The target was a helix-turn-helix domain protein from Planctomycetota, and the sequence used may be just one domain of it.

Target sequence: MPKLSQYLTIKEAAEYLGVSQNTLRNWGRDQKIPMHRNPINGYRLFRKSDLDEILNATGQPVTAKYGTKPR

Its site combined a polar, positively charged helical face (Lys11, Gln21, Asn22, Arg25, Asn26, Arg29) with a strand-and-loop stretch from Arg37 to Arg44, which included Tyr43. The binder was a 92-residue minibinder that met this site mainly with its first two helices.

Starting binder: SSGGGEGSERENAALRMLIDQARSDIAEFRAEMGTDPANNLRNARESLADLREVVRRNGFSPSNPLAQELQRHLDVLQAIVRELAALAAAEQ

Co-folded model of the target and the binder:
């Protein structure tokens, strides 16, 4: 699914991850998740692909090599 | 019946998103108010600052009913910040 990136608000990202908004704000402050801002209005956003990486790391062992074979 | 809102659809969409986020923030801060009040206070201050910055940047029309509604939510957030500060001080 290349190039299918979406941005989520804090509320949407917290729902997507299954955590509280306070937990998500703490993670952003601790730099565990990149935080973005809408360049026009300054609204705080999270990229869905970054959230997917958090979910994948939680449920997937470090030895997984699906789709990322080195050359 | 009052028509209108047609010429401000972009502004209204932005205001609805901000109102939705503000309402969600208010609900979460209230639900978690007694859980780690010092951390909640930090997050509530950040939420209020972020929303105020967006309002400042966008210059929403003061006569827009959605802008007035957003301001009421910002006033509630300010009150929540005061409540969290009192809880953090009382619970130390």
């Amino acid at each position: 699914m290349p190039k299918l990136s979406q941005y989520l608000t804090i509320k949407e990202a917290a729902e997507y991850l299954g955590v509280s908004q306070n937990t998500l704000r703490n993670w952003g402050r601790d730099q565990k998740i990149p935080m973005h801002r809408n360049p026009i209005n300054g609204y705080r956003l999270f990229r869905k692909s970054d959230l997917d990486e958090i979910l994948n790391a939680t449920g997937q062992p470090v030895t997984a090599k699906y789709g990322t074979k080195p050359r | 019946s009052s028509g209108g809102g047609e010429g401000s659809e972009r502004e209204n969409a932005a205001l609805r998103m901000l109102i939705d986020q503000a309402r969600s923030d208010i609900a979460e801060f209230r639900a978690e108010m007694g859980t780690d009040p010092a951390n909640n206070l930090r997050n509530a201050r950040e939420s209020l600052a972020d929303l105020r910055e967006v309002v400042r940047r966008n210059g929403f029309s003061p006569s827009n009913p959605l802008a007035q509604e957003l301001q009421r939510h910002l006033d509630v957030l300010q009150a929540i910040v005061r409540e969290l500060a009192a809880l953090a001080a009382a619970e130390q």

All structures were computed, and each effect came from comparing predicted interfaces rather than from measurement. Substitutions always refer to the binder, and each mutant was built on and compared with the working design, the best up to that point.

The first mutant combined Ser47Pro and Arg57Glu in helix 2. Ser47 had grazed target Arg25, and Arg57 had brushed target Asn41 and Gly42. The modelled interaction became weaker, and the binder could not be placed reliably. So little contact was at stake that proline disrupting the helix was a plausible cause, although the charge reversal could also have contributed.

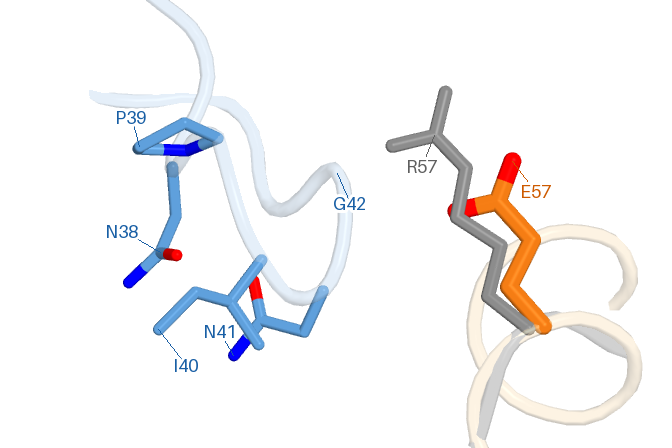
Arg57Glu near target Asn41 and Gly42, laid onto the earlier pose, with the old side chain gray, the new one orange and target residues blue. Only one of the repeated predictions is pictured each time, with dashes for its possible hydrogen bonds; some don't hold up in repeat predictions, and the text doesn't count them.

Asn43Asp was paired with Arg57Val. Asn43, in helix 2, had rested against target Arg25 and hydrogen-bonded to target Asn26 and Arg29, whereas Arg57 had made only glancing contact. This mutant gave a weaker modelled interaction and no dependable pose. Aspartate might seem suited to nearby arginines, but it lacks the amide's hydrogen-bond donor, which may have mattered here.

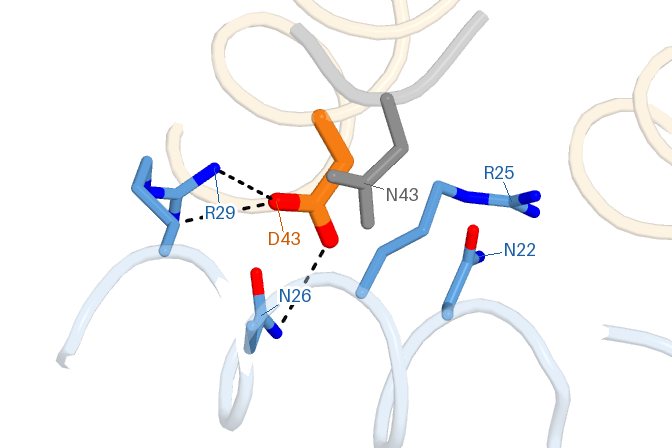
Asn43Asp beside target Asn22, Arg25, Asn26 and Arg29.

Asp20Tyr and Asp25Asn altered two acids in helix 1 that had formed salt bridges with target Lys11 and Arg25, respectively. The modelled interaction weakened, leaving the binder's position uncertain. Removing two negative charges opposite a basic surface probably cost attraction, though their shares could not be separated.

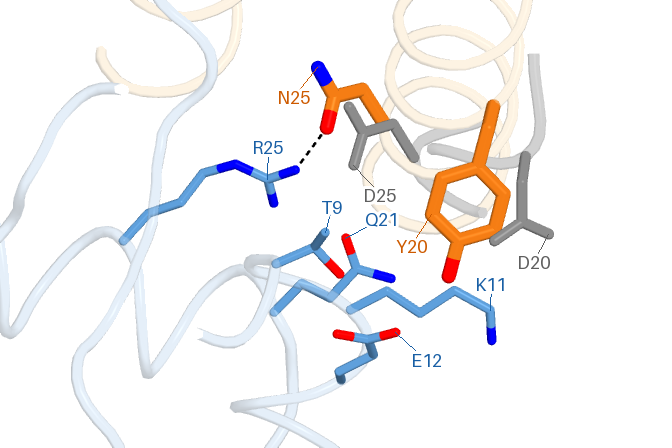
Asp20Tyr and Asp25Asn near target Lys11, Gln21 and Arg25.

Asn43Asp was then tried with Val54Gln. Asn43 had bonded to target Asn26 and Arg29, while Val54, further along helix 2, had nestled against target Asn41, Gly42 and Tyr43. Again the modelled interaction was weaker, with no trustworthy placement. The repeat cast suspicion on Asp43, but a longer, polar glutamine may also have fitted the valine's spot poorly.

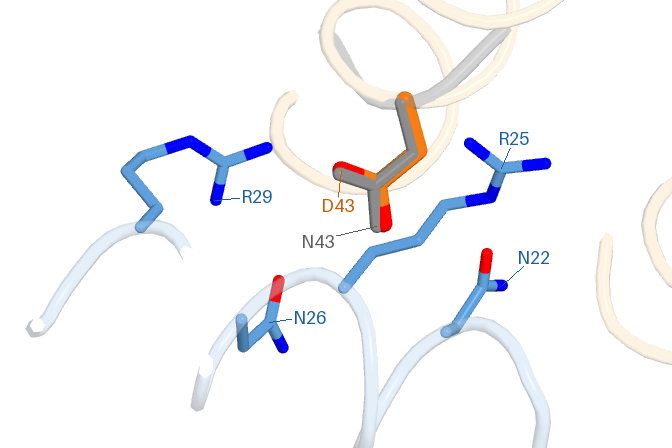
Asn43Asp laid onto the earlier pose, near target Arg25, Asn26 and Arg29.

Phe29Tyr and Ser47Ala came next. Phe29, in helix 1, had leaned on target Asn22, and Ser47 had just reached target Arg25. The modelled interaction grew stronger, and this became the working design. Tyr29 only skimmed target Asn22 and Arg25, and Ala47 remained marginal. Elsewhere, binder Arg57 gained a hydrogen bond to the backbone of target Pro39, while binder Glu32 lost its bond to target Asn22. The contacts offered no clear explanation, although alanine's preference for helices may have helped.

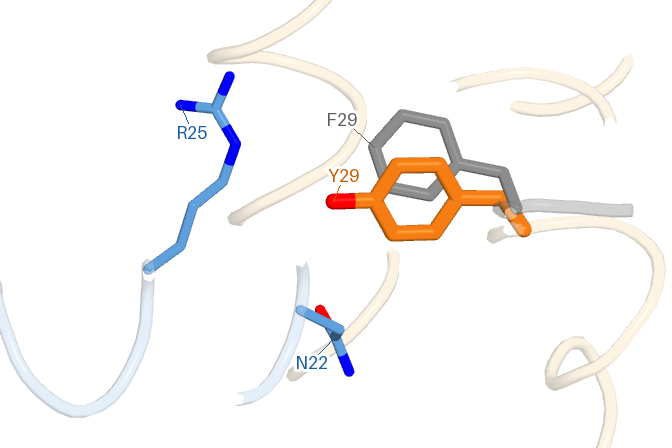
Phe29Tyr beside target Asn22 and Arg25.

Glu28Val was combined with Ala47Arg. Glu28, in helix 1, had hydrogen-bonded to target Ser20 and the backbone of target Gln21 and Asn22, and Ala47 had lain at the edge of target Arg25. A much weaker modelled interaction followed, without a credible pose. Valine's side chain cannot make those bonds, and Arg47 would have brought a bulky positive group toward another arginine, so either could have been responsible.

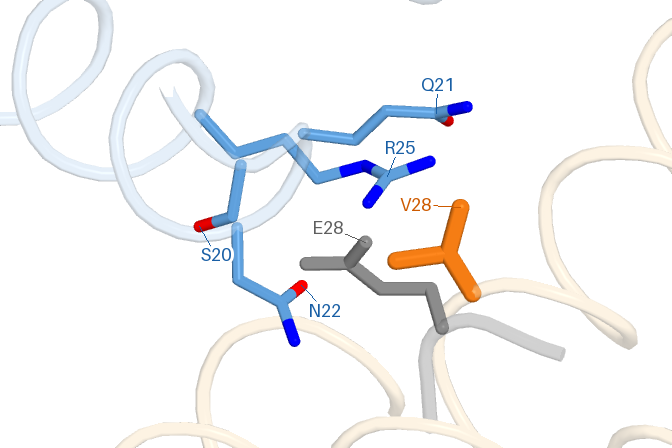
Glu28Val near target Ser20, Gln21 and Asn22.

Glu32Lys and Glu46Leu replaced a loop residue with no steady target contact and a helix 2 residue that had formed salt bridges with target Arg25, Arg29 and Arg44. The modelled interaction was far weaker, and no reliable arrangement emerged. Together the substitutions made the binder markedly more positive, which probably suited this arginine-rich site badly.

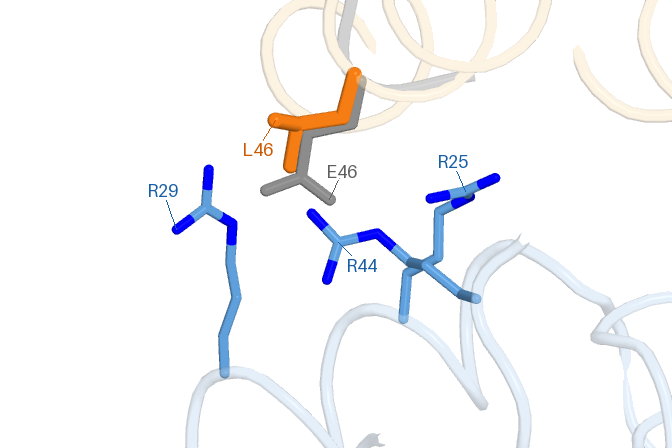
Glu46Leu laid onto the earlier pose, among target Arg25, Arg29 and Arg44.

Another mutant carried Glu28Gln and Arg57Ile. Glu28 had bonded to target Ser20, Gln21 and Asn22, and Arg57 to the backbone of target Pro39. Here the modelled interaction strengthened, and both substitutions were kept. Gln28 hydrogen-bonded to target Asn22, as binder Tyr29 and Glu32 now did too, while Ile57 settled against target Asn41. The gain may have come from this polar cluster, from compact packing on the loop, or from both.

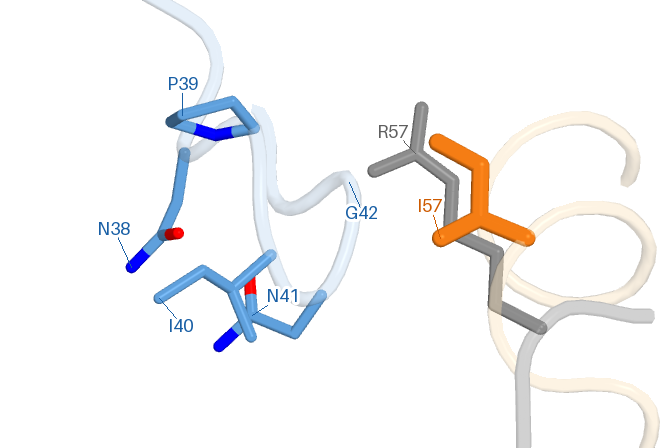
Arg57Ile beside the target segment from Asn38 to Gly42.

Arg42Ala and Glu46Asp both faced target Arg29 from helix 2. Arg42 had pressed against it despite their like charges, and Glu46 had formed a salt bridge with it while touching target Arg25. The modelled interaction was essentially unchanged, so the working design stayed. Asp46 kept the bridge, and Ala42 hardly reached target Arg29. Any relief from repulsion may have been offset by lost packing.

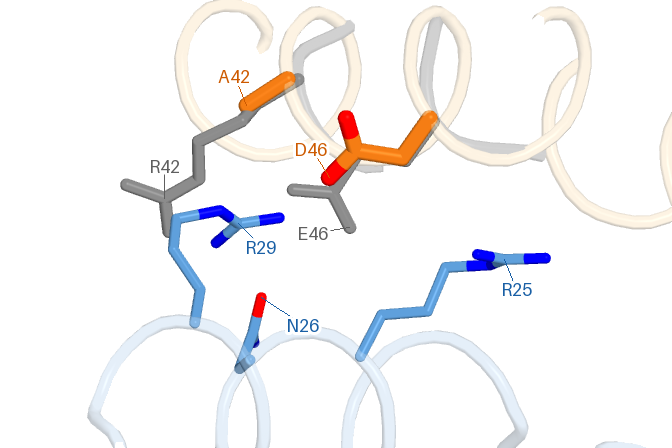
Arg42Ala and Glu46Asp near target Arg25, Asn26 and Arg29.

Asp20Glu was tested with Asp50Trp. Asp20 had paired with target Lys11, and Asp50, in helix 2, had formed salt bridges with target Arg25, Arg37 and Arg44. The modelled interaction weakened sharply, and the pose became unreliable. Since Glu20 preserved its charge, the likelier culprit was the large, neutral tryptophan replacing a small acid among three arginines.

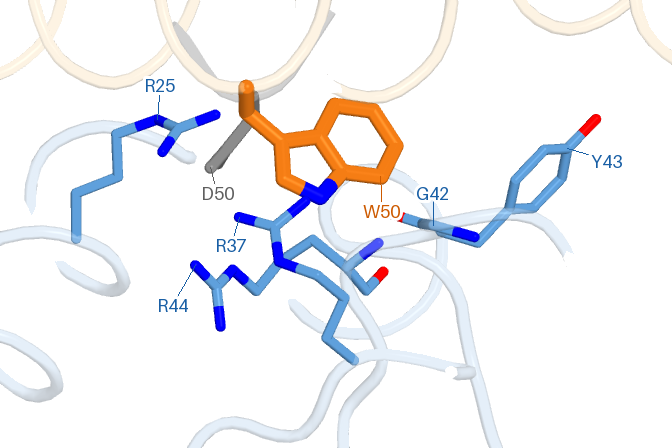
Asp50Trp laid onto the earlier pose, near target Arg25, Arg37 and Arg44.

Ser24Pro and Arg42Gln followed. Ser24, in helix 1, had hydrogen-bonded to target Gln21, and Arg42 still lay against target Arg29. The modelled interaction became much stronger, making this the working design. Gln42 hydrogen-bonded to target Arg29, while Pro24 only grazed target Gln21. Binder Gln21 gained packing on target Ile10 and traded its side-chain bond to target Gln21 for a backbone one, and binder Asp25 also bonded to that residue. Binder Asp20 lost its salt bridge, and binder Glu32 its bond to target Asn22. Proline may have reseated helix 1, but neither substitution was tested alone.

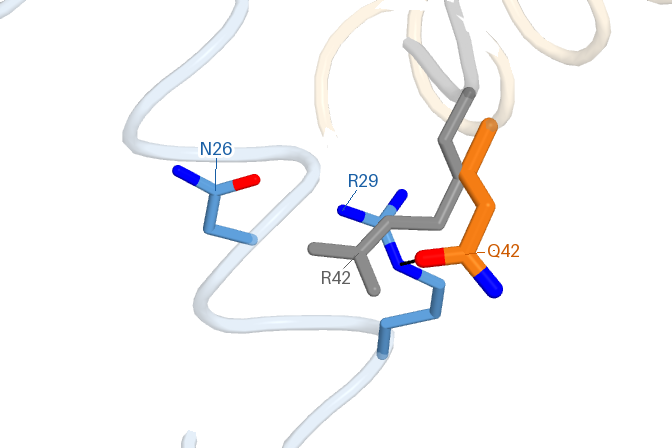
Arg42Gln beside target Asn26 and Arg29.

Asn43Tyr was joined with Glu46Leu. Asn43 had fitted against target Asn22 and Arg25 while bonding to target Asn26 and Arg29, and Glu46 had paired with that same Arg29. The result was a far weaker modelled interaction with no convincing pose. An aromatic ring was probably too large for the asparagine's niche, and leucine may have added to the loss.

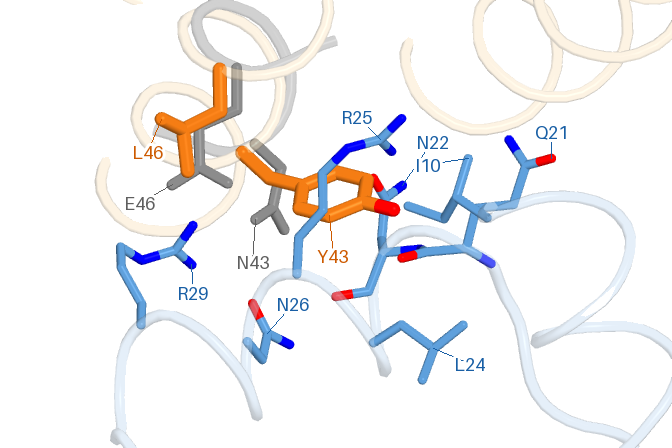
Asn43Tyr and Glu46Leu laid onto the earlier pose, near target Asn22, Arg25, Asn26 and Arg29.

Leu18Phe accompanied Asn43Glu. Leu18, in helix 1, no longer touched the target consistently, whereas Asn43 held its bonds to target Asn26 and Arg29. The modelled interaction became much weaker, and placement was again uncertain. Every replacement of Asn43 had now coincided with a loss, suggesting that a short, neutral amide fitted best, though each had come with a second substitution.

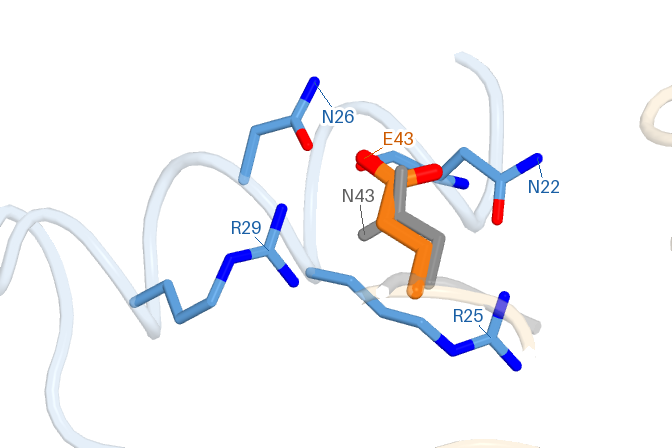
Asn43Glu laid onto the earlier pose, beside target Asn22, Arg25, Asn26 and Arg29.

Tyr29Phe and Glu46Trp changed residues that had made a hydrogen bond to target Asn22 and a salt bridge to target Arg29, respectively. This pair greatly weakened the modelled interaction. Phe29 still touched target Asn22 but could not bond to it, and binder Gln28 lost its bond there as well. Trp46 spread over target Arg25, Arg29 and Met35, packing that apparently did not make up for the lost polar contacts.

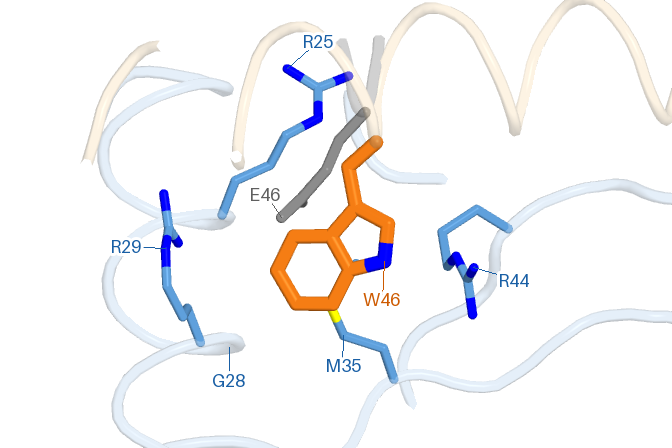
Glu46Trp near target Arg25, Arg29 and Met35.

Asp20Tyr returned alongside Val54Ile. Asp20 had rested on target Lys11, and Val54 on target Gly42 and Tyr43. The modelled interaction came out far weaker. Both new side chains kept those partners, and binder Leu18 reached target Tyr43, but binder Asn39 lost a hydrogen bond to target Arg29. These small shifts hardly explained the drop, for which lost negative charge or added bulk were possible reasons.

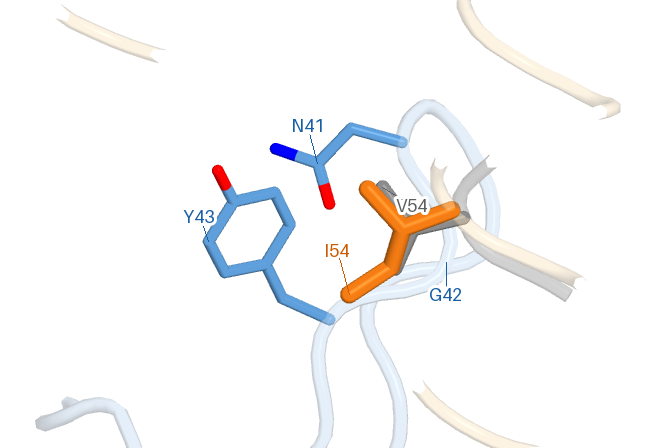
Val54Ile beside target Asn41, Gly42 and Tyr43.

Gln28Glu and Gln42Arg restored two starting residues. The glutamines had hydrogen-bonded to target Asn22 and Arg29, respectively. The modelled interaction held about steady, and the working design was retained. Glu28 kept the bond to target Asn22, while Arg42 lay against target Arg29, like charges together. Unless the two effects cancelled, this suggested that the earlier gains owed more to Ile57 and Pro24 than to the glutamines.

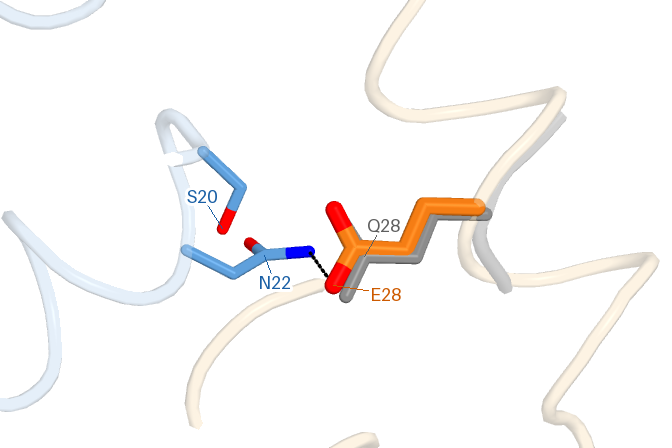
Gln28Glu beside target Ser20 and Asn22.

Glu46Ile was combined with Val54Ile. Glu46 had paired with target Arg29, and Val54 had sat against target Gly42 and Tyr43. This time the modelled interaction weakened. Ile46 lay on target Arg25 and Arg29, Ile54 kept the valine's partners, and binder Leu18 met target Tyr43. Both mutants containing Ile54 had lost ground, hinting at limited room there, although the branched Ile46 may also have fitted poorly.

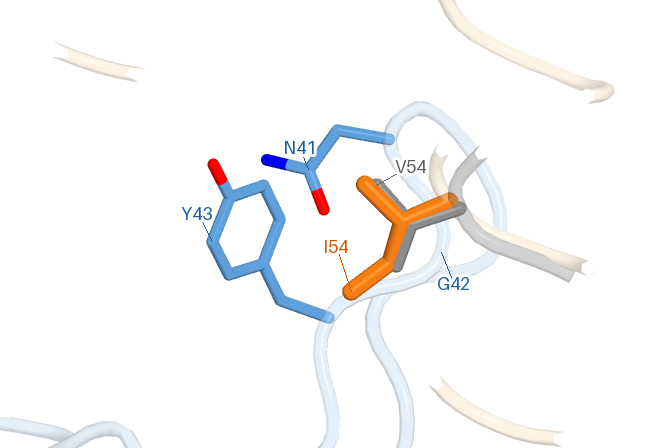
Val54Ile against target Asn41, Gly42 and Tyr43.

Gln42Arg was next paired with Asn58Gln. Gln42 had bonded to target Arg29, and Asn58, in helix 2, to the backbone of target Asn41. There was no appreciable change in the modelled interaction, and neither substitution was adopted. Gln58 preserved the backbone bond, Arg42 again touched target Arg29, and binder Glu53 gained contact with target Arg37. Position 42 seemed tolerant, and either amide apparently served at 58.

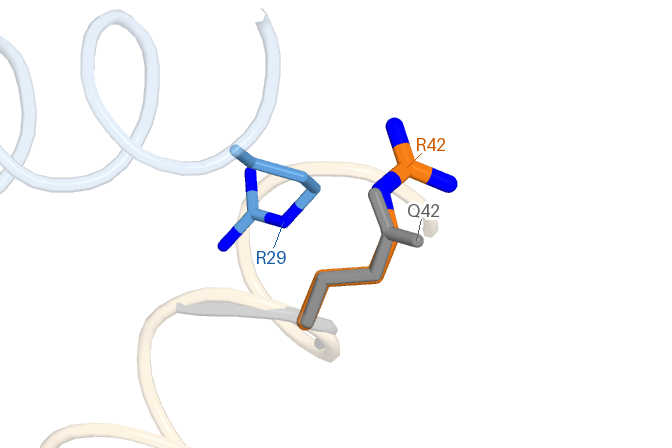
Gln42Arg beside target Arg29.

Glu46Met and Val54Ala replaced the acid paired with target Arg29 and the valine lying on target Gly42 and Tyr43. The modelled interaction stayed much the same, as did the working design. Met46 lay along target Arg25, Arg29 and Met35, and Ala54 still touched target Tyr43. Binder Leu18 and Glu53 picked up target Tyr43 and Arg37, respectively. The salt bridge at 46 thus appeared dispensable here, perhaps because flexible methionine could pack where branched or bulky side chains fitted less well.

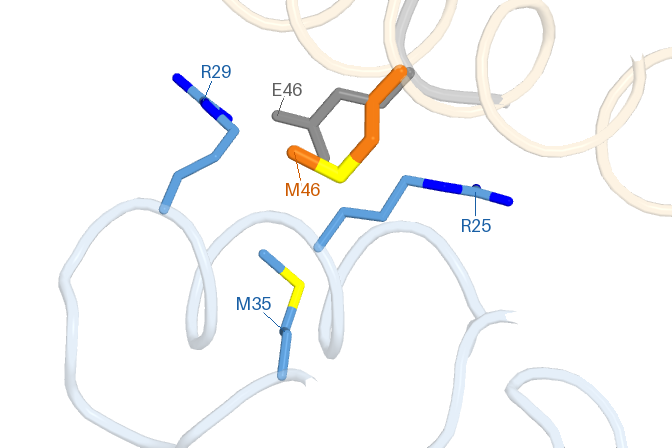
Glu46Met near target Arg25, Arg29 and Met35.

The best design overall was the one completed by Ser24Pro and Arg42Gln, which also carried Glu28Gln, Phe29Tyr, Ser47Ala and Arg57Ile. Its modelled interaction was far stronger than that of the starting binder, and its interface was predicted with confidence.

Final binder: SSGGGEGSERENAALRMLIDQARPDIAQYRAEMGTDPANNLQNAREALADLREVVRINGFSPSNPLAQELQRHLDVLQAIVRELAALAAAEQ

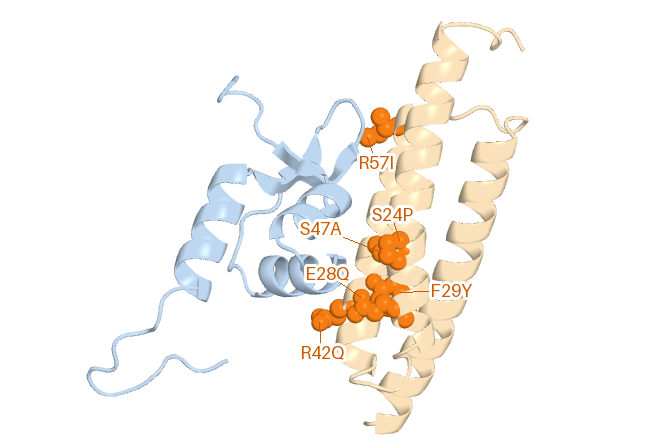
The whole final complex, with the target pale blue, the binder pale orange and side chains that differ from the start as orange spheres.

Although substitutions were only tested in pairs, the predictions favored a polar, partly acidic binder face across the target's helices. Its core was a short amide at binder position 43, bonded to target Asn26 and Arg29 and supported by binder Asn39. Acids at 25 and 50 met target Arg25 and Arg44, an acid at 20 lay by target Lys11, and Tyr29 with glutamine or glutamate at 28 bonded to target Asn22. Position 46 accepted glutamate, aspartate or methionine, while 42 was permissive.

Toward the target's strands and loop, the predictions favored modest nonpolar packing, with binder Met17 and valine or alanine at 54 against target Tyr43, and isoleucine at 57 against target Asn41, backed by an amide at 58. Pro24 and Ala47 accompanied gains despite making little contact. The changes to avoid, on these predictions, were replacing Asn43, removing several acids at once, and introducing aromatic bulk at 20, 46 or 50, branched side chains at 28 or 46, anything larger than valine at 54, or proline or arginine at 47.